# Mutating a minibinder against a bacterial DUF2442 protein

The target is a bacterial DUF2442 domain-containing protein, possibly just one domain of it, and the binder is a 93-residue helical minibinder. All structures and outcomes here are computed, and none has been measured.

Target sequence: MWVEGRTIFVELADERIIGFPANRFKLLKAATDQALRKVLLRLDGTALRWEELDEDLTVQGILEGRFQLPPV

Starting binder: SLAVKRRVIKEVVRKAKEVIGIVKGLSSKDEIAKKATKVGFEAEPAAADNGEYALQSIALKVIYAVEDFKNGLISREEALKIIRAQKEKALAQ

Here is the predicted structure of the unmutated complex.
């Protein structure tokens, strides 16, 4: 996975790539671009964790459109 | 609503207690991880679907502790300590 600007990209186990906006999540919206890049995969790639921000997301939640904030 | 938040707290706490029992009760790391991860993932959607993001993170941290135990990064006792702390955080929400 990687970050370009404020967009987070995840490669799935079936080789699909999904991207989602960081600014749809409170703790990610408040974070610096540098802090956003410090993302880790947990639980066999099903969870994203930002240790410094104490934020956790699930890939399934992202695919289901489970965002914390409305689109801009 | 407050009623929804209380139901989510109860579900997260109940699943954390079940995970504690699994981690204490089985000798195989692979069986512990399989059963405890399944149970832990039952609580996460309840929190996320109801907008309880702090409780969602609590539920995931229970599962992270099980994963770290399976991978040999922490002991059984260390995993139990983490999971019990997450249960208490959920009760404090």
């Amino acid at each position: 996975m990687w970050v370009e600007g404020r967009t987070i990209f995840v490669e799935l186990a079936d080789e699909r790539i999904i991207g989602f906006p960081a600014n749809r999540f409170k703790l990610l919206k408040a974070a610096t671009d540098q802090a956003l890049r410090k993302v880790l995969l947990r639980l066999d790639g099903t969870a994203l964790r930002w240790e410094e921000l104490d934020e956790d997301l699930t890939v399934q939640g992202i695919l289901e459109g489970r965002f914390q904030l409305p689109p801009v | 609503s407050l009623a929804v938040k209380r139901r989510v707290i109860k579900e997260v706490v109940r699943k954390a207690k079940e995970v504690i029992g699994i981690v204490k009760g089985l000798s195989s790391k692979d069986e512990i991880a399989k059963k405890a991860t399944k149970v832990g993932f039952e609580a996460e959607p309840a929190a996320a679907d109801n907008g309880e993001y702090a409780l969602q993170s609590i539920a995931l941290k229970v599962i992270y502790a099980v994963e770290d135990f399976k991978n040999g990064l922490i002991s059984r006792e260390e995993a139990l300590k983490i999971i019990r702390a997450q249960k208490e955080k959920a009760l404090a929400q």

The target site spans strand residues R42, T46 to R49 and D54 to T58, loop residues L43, D44, R66 and Q68, and helical Q60 and E64. The binder faces it with helices 2 and 3. Each candidate carries mutations to the template, the best binder so far, and is compared with it.

## Q56S/L60Q

Does Q56S/L60Q make this binder stickier to the target?

Prediction: No, far less sticky. In the template's helix 3, L60 rests against target D56 and T58, while binder Q56 only grazes them. The candidate cannot be placed on the target with confidence. Putting a polar amide in place of a packed leucine is a plausible cause, though the mutations come together. The template stays.

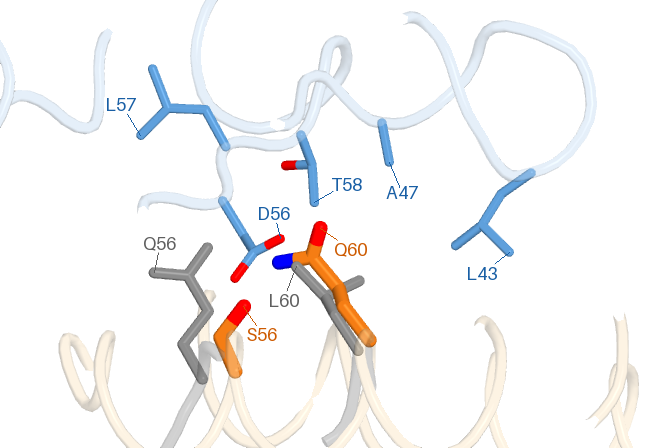
Q56S/L60Q near target D56 and T58, with old side chains in gray, new ones in orange and target residues in blue. The close-ups each come from a single predicted structure, whose polar contacts are dashed; the text follows the consensus of the predictions, so the two can differ.

## K61R

In the computational model, does K61R tighten or loosen the complex?

Prediction: Neither; it is about unchanged. Binder K61, in helix 3, forms a salt bridge with target D54 but lies near the positive target R49. Arginine keeps both relationships and also reaches target D56. The added bridge brings no clear benefit, so the template keeps lysine.

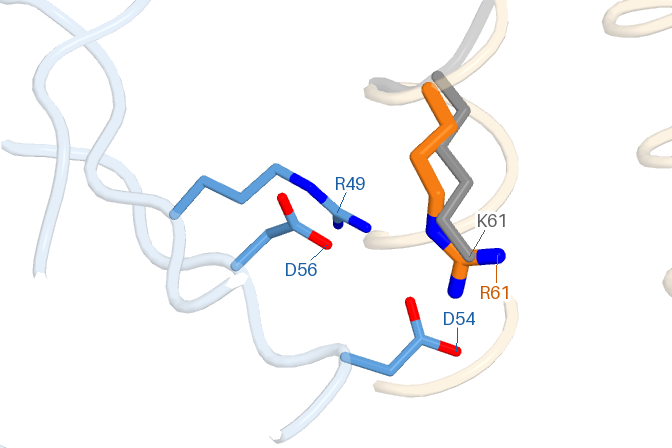
K61R beside target R49, D54 and D56.

## E67R/D68L

Is E67R/D68L worth pursuing for binding?

Prediction: No, it binds much worse. Both of these helix 3 acids pair with target R42, and binder E67 also lies against target L43 and hydrogen-bonds to its backbone. No reliable bound structure emerges for the candidate, probably because the target arginine loses its acidic partners and faces another positive charge. Both acids stay.

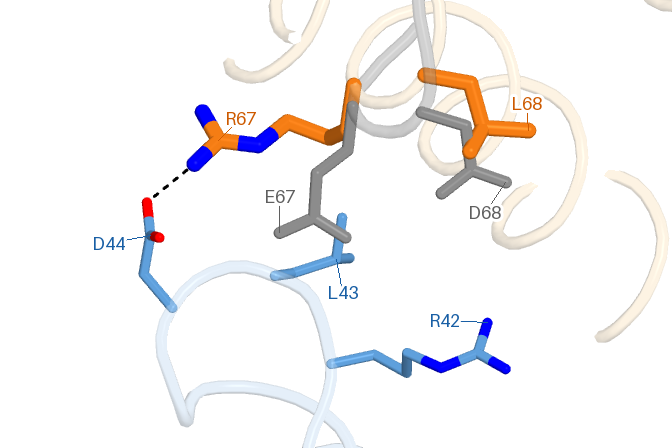
E67R/D68L beside target R42, L43 and D44.

## I63M

Can I order I63M without worrying about losing binding?

Prediction: Yes, binding should improve. Isoleucine and methionine at this helix 3 position both nestle against target L43, although binder F41 loses touch with that leucine in the candidate. The contacts do not explain the gain; perhaps the flexible, unbranched methionine fits better. I63M joins the template.

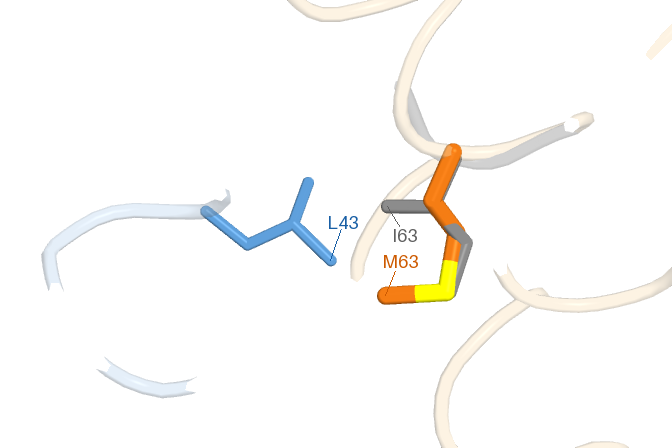
I63M beside target L43.

## E67Q

Does E67Q make the binder stickier?

Prediction: No, less sticky. Glutamine keeps glutamate's packing and backbone hydrogen bond with target L43, and turns an unfavorable charge pairing with target D44 into a hydrogen bond. However, the salt bridge to target R42 disappears, as does binder Y64's backbone hydrogen bond with that residue. Attraction to the arginine seems to outweigh repulsion from the aspartate, and the template keeps E67.

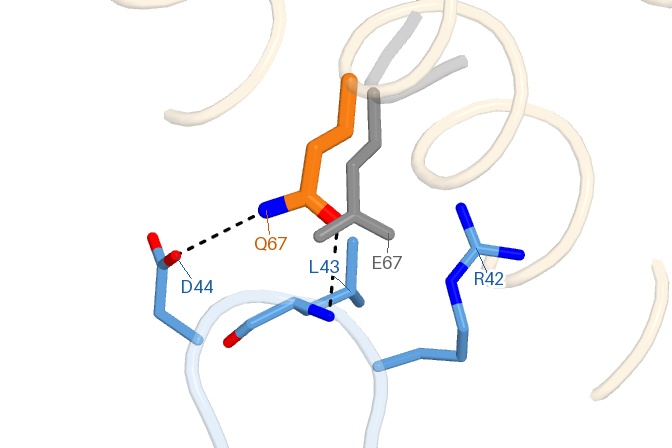
E67Q beside target R42, L43 and D44.

## Y64N/E67D

Does Y64N/E67D tighten or loosen the modelled complex?

Prediction: It loosens the complex greatly, leaving the binder's position uncertain. In helix 3 of the template, Y64 lies against target R42, L43, R49 and D56, hydrogen-bonding with R42 and D56. Asparagine is probably too small to cover that surface, while aspartate retains the charge at binder position 67 but shortens its reach. This candidate cannot separate the effects, and neither mutation is kept.

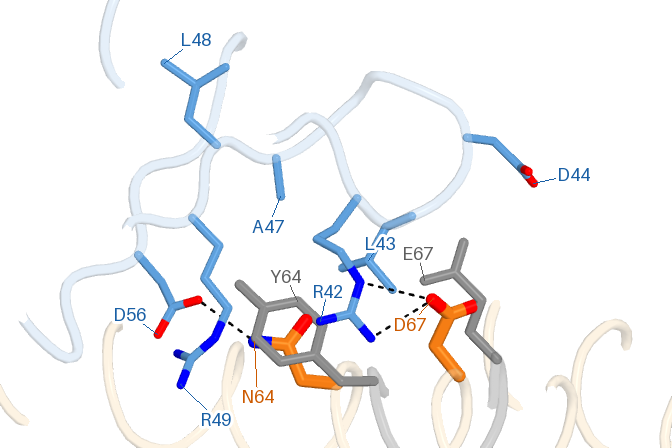
Y64N/E67D near target R42, L43, R49 and D56.

## P45R/Y53L

Is P45R/Y53L worth pursuing for binding?

Prediction: Yes, it binds better. Binder P45, in helix 2, has no lasting target contact, whereas arginine bridges to target E64 despite the nearby target R66. In helix 3, leucine takes over tyrosine's contact with target Q68. Binder A48 gains a backbone hydrogen bond with target R66, binder F41 returns to target L43, and binder E67 settles against target R42.

The new salt bridge may help, as may removing a proline from a helix, but neither mutation is tested alone. Both enter the template.

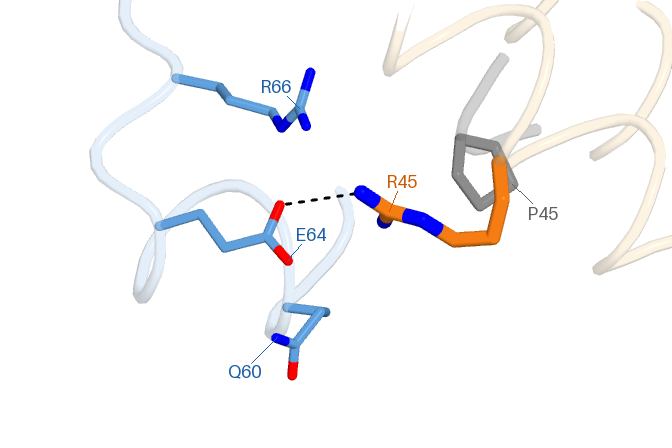
P45R beside target Q60, E64 and R66.

## R45H/M63R

Can I order R45H/M63R without risking binding?

Prediction: No, binding likely drops sharply. Histidine at binder position 45 trades the salt bridge with target E64 for a hydrogen bond to target Q60. Arginine at binder position 63 still touches target L43, but brings a charge to a nonpolar contact. Binder F41 and E67 also lose their packing against target L43 and R42, respectively. Either mutation could be responsible, and the template stays.

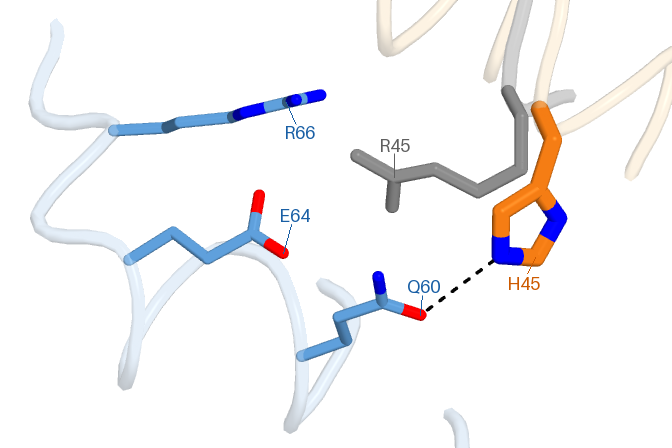
R45H beside target Q60, E64 and R66.

## K17E/L53K

Does K17E/L53K make the binder stickier?

Prediction: Yes, stickier. Binder position 17, in helix 1, has no steady target contact with either side chain. At binder position 53, leucine's contact with target Q68 gives way to lysine's salt bridge with target E55 and hydrogen bond to the backbone of target D56. Binder S57 loses its own hydrogen bond to that aspartate.

A positive charge facing this acidic strand is the likelier explanation, though an indirect effect of K17E remains possible. Both mutations carry forward.

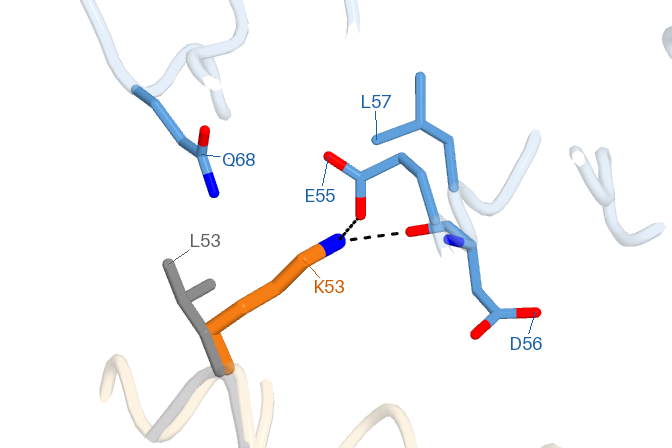
L53K near target E55, D56 and Q68.

## L60N

In the model, does L60N tighten or loosen the complex?

Prediction: It loosens the complex considerably. Leucine sits firmly against target D56 and T58, whereas asparagine only brushes them and target L43. This single mutation suggests that the spot needs nonpolar bulk even though the target residues are polar, consistent with the Q56S/L60Q result. The template keeps L60.

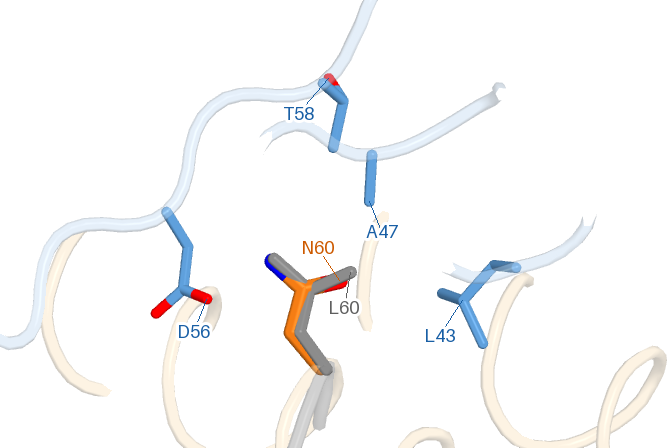
L60N near target L43, D56 and T58.

## A48V/D68F

Is A48V/D68F worth pursuing for binding?

Prediction: No, it binds far worse. Valine, in helix 2, keeps alanine's backbone hydrogen bond with target R66 and adds packing there. Phenylalanine leans on target R42 but cannot replace aspartate's salt bridge, and binder Y64 loses its backbone hydrogen bond with that arginine. The lost charge pair is a likely cause, though valine is also a poorer helix former than alanine. Neither mutation is kept.

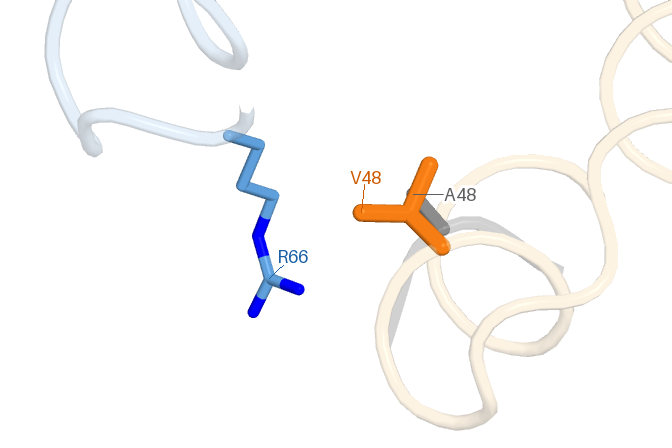
A48V beside target R66.

## E17K/K53E

Can I order E17K/K53E and count on keeping binding?

Prediction: No, binding likely drops. Binder position 17 still makes no steady contact. Glutamate at binder position 53 gives up lysine's bonds to target E55 and D56 and rests against target Q68, while binder S57 regains its hydrogen bond to target D56. This fits an acidic strand preferring a positive partner, although position 17 again changes alongside. The template stays.

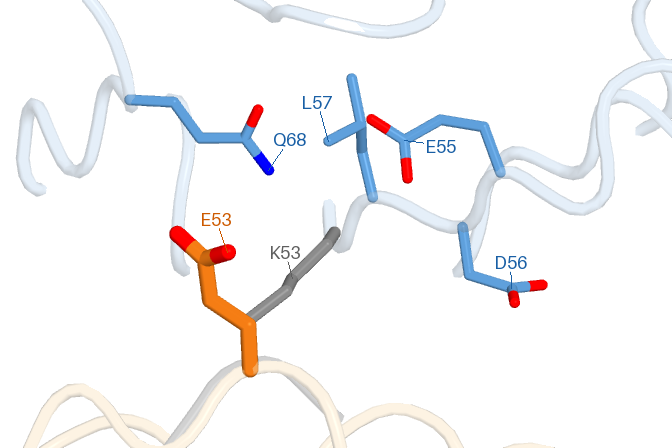
K53E near target E55, D56 and Q68.

## Q56A/E67Q

Does Q56A/E67Q make the binder stickier?

Prediction: No, less sticky. Alanine removes binder Q56's faint contact with target T58. Glutamine at binder position 67 keeps its hold on target L43, but offers target R42 a hydrogen bond in place of a salt bridge. Binder F41 leaves target L43, and binder Y64 loses its backbone hydrogen bond with target R42. The result echoes E67Q alone, so the missing charge probably contributes. Neither mutation carries forward.

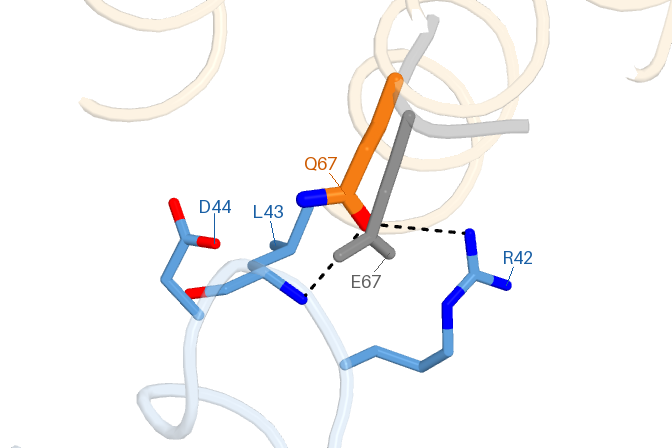
E67Q beside target R42, L43 and D44.

## D49T/E67D

Does D49T/E67D tighten or loosen the computed complex?

Prediction: Neither; it is about the same. In helix 2, threonine replaces binder D49's salt bridge to target R66 with simple packing, and binder A48 loses its backbone hydrogen bond there. Aspartate at binder position 67 keeps the bridge to target R42 and the packing against target L43, though not the backbone hydrogen bond, and no longer crowds target D44.

Unless the effects cancel, charge seems to matter more than length at position 67, which points toward Y64N in the earlier Y64N/E67D result. The template is unchanged.

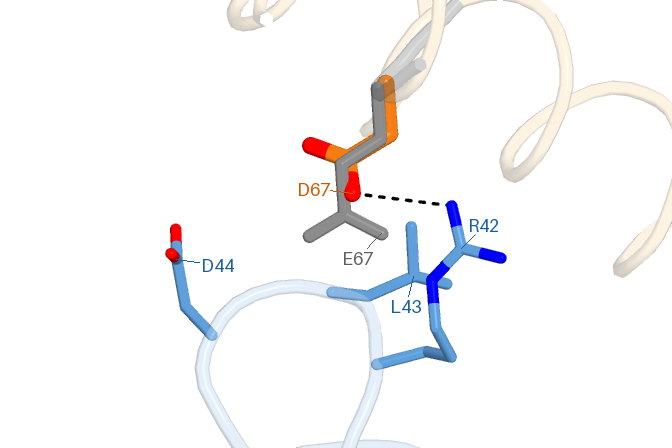
E67D beside target R42, L43 and D44.

## E44R/E67K

Is E44R/E67K worth pursuing for binding?

Prediction: No, it binds much worse. In the template, helix 2 residue E44 only skims target T58, while binder E67 engages target R42 and L43. The candidate has no dependable bound arrangement. Lysine facing target R42 probably repels it, as suspected for E67R, but E44R may contribute too. Both glutamates stay.

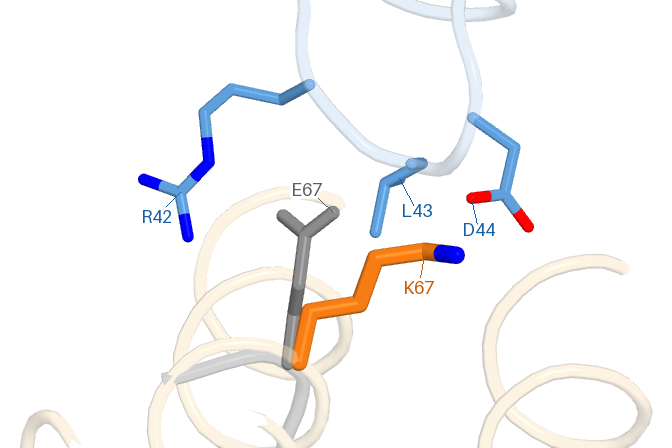
E67K beside target R42, L43 and D44, with the candidate laid onto the template's pose.

## F41M/R45N

Can I order F41M/R45N without worrying about binding?

Prediction: No, binding likely drops. In helix 2, phenylalanine sits against target L43, whereas methionine only grazes target L43 and T46. Asparagine loses arginine's bridge to target E64 and finds no steady partner, and binder A48 loses its backbone hydrogen bond with target R66. Looser packing and the missing charge pair could both matter. The template stays.

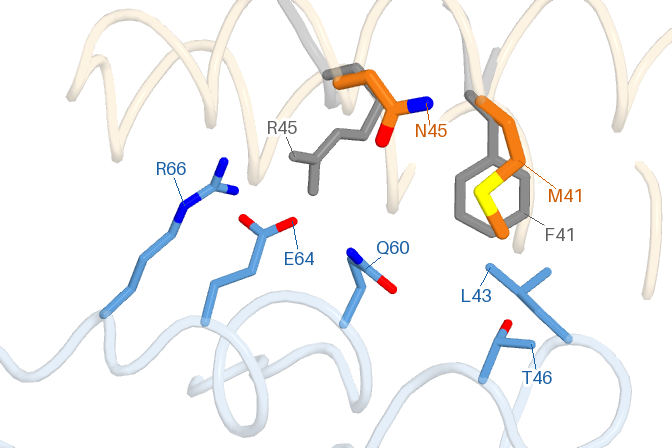
F41M/R45N near target L43, T46, E64 and R66.

## The final design

The best design is the template reached with K17E/L53K, which differs from the start by K17E/P45R/Y53K/I63M. It is predicted to bind far better than the starting binder, and its interface is modelled with confidence.

Final binder: SLAVKRRVIKEVVRKAEEVIGIVKGLSSKDEIAKKATKVGFEAERAAADNGEKALQSIALKVMYAVEDFKNGLISREEALKIIRAQKEKALAQ

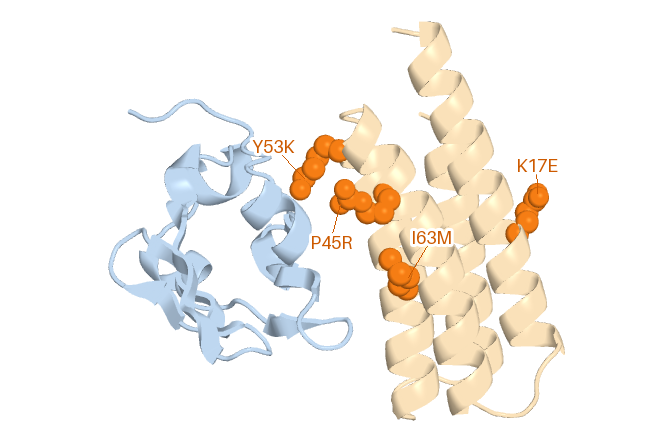
The whole final complex, with the target in pale blue, the binder in pale orange and side chains that differ from the start as orange spheres.

## What the target wants from a binder

The predictions favor nonpolar and aromatic packing along the target's strands and adjoining loop: binder L60 against target D56 and T58, binder M63 and F41 against target L43, and binder Y64 spanning target R42, L43, R49 and D56. Single mutations directly support leucine over asparagine at position 60 and methionine over isoleucine at position 63.

Around this packing, they favor complementary charges. Acids at binder positions 67 and 68 suit target R42. Positive side chains at binder positions 45, 53 and 61 suit target E64, E55 and D54, respectively, though the evidence for 45, 53 and 68 comes from paired mutations. Binder A48 and D49 meet target R66, where the salt bridge appears more dispensable.

The predictions argue against polar side chains at binder position 60, a small residue at 64, a positive charge at 63, an acid at 53, and neutralizing or reversing the charges that face target R42. An added contact, as with K61R, does not by itself improve predicted binding.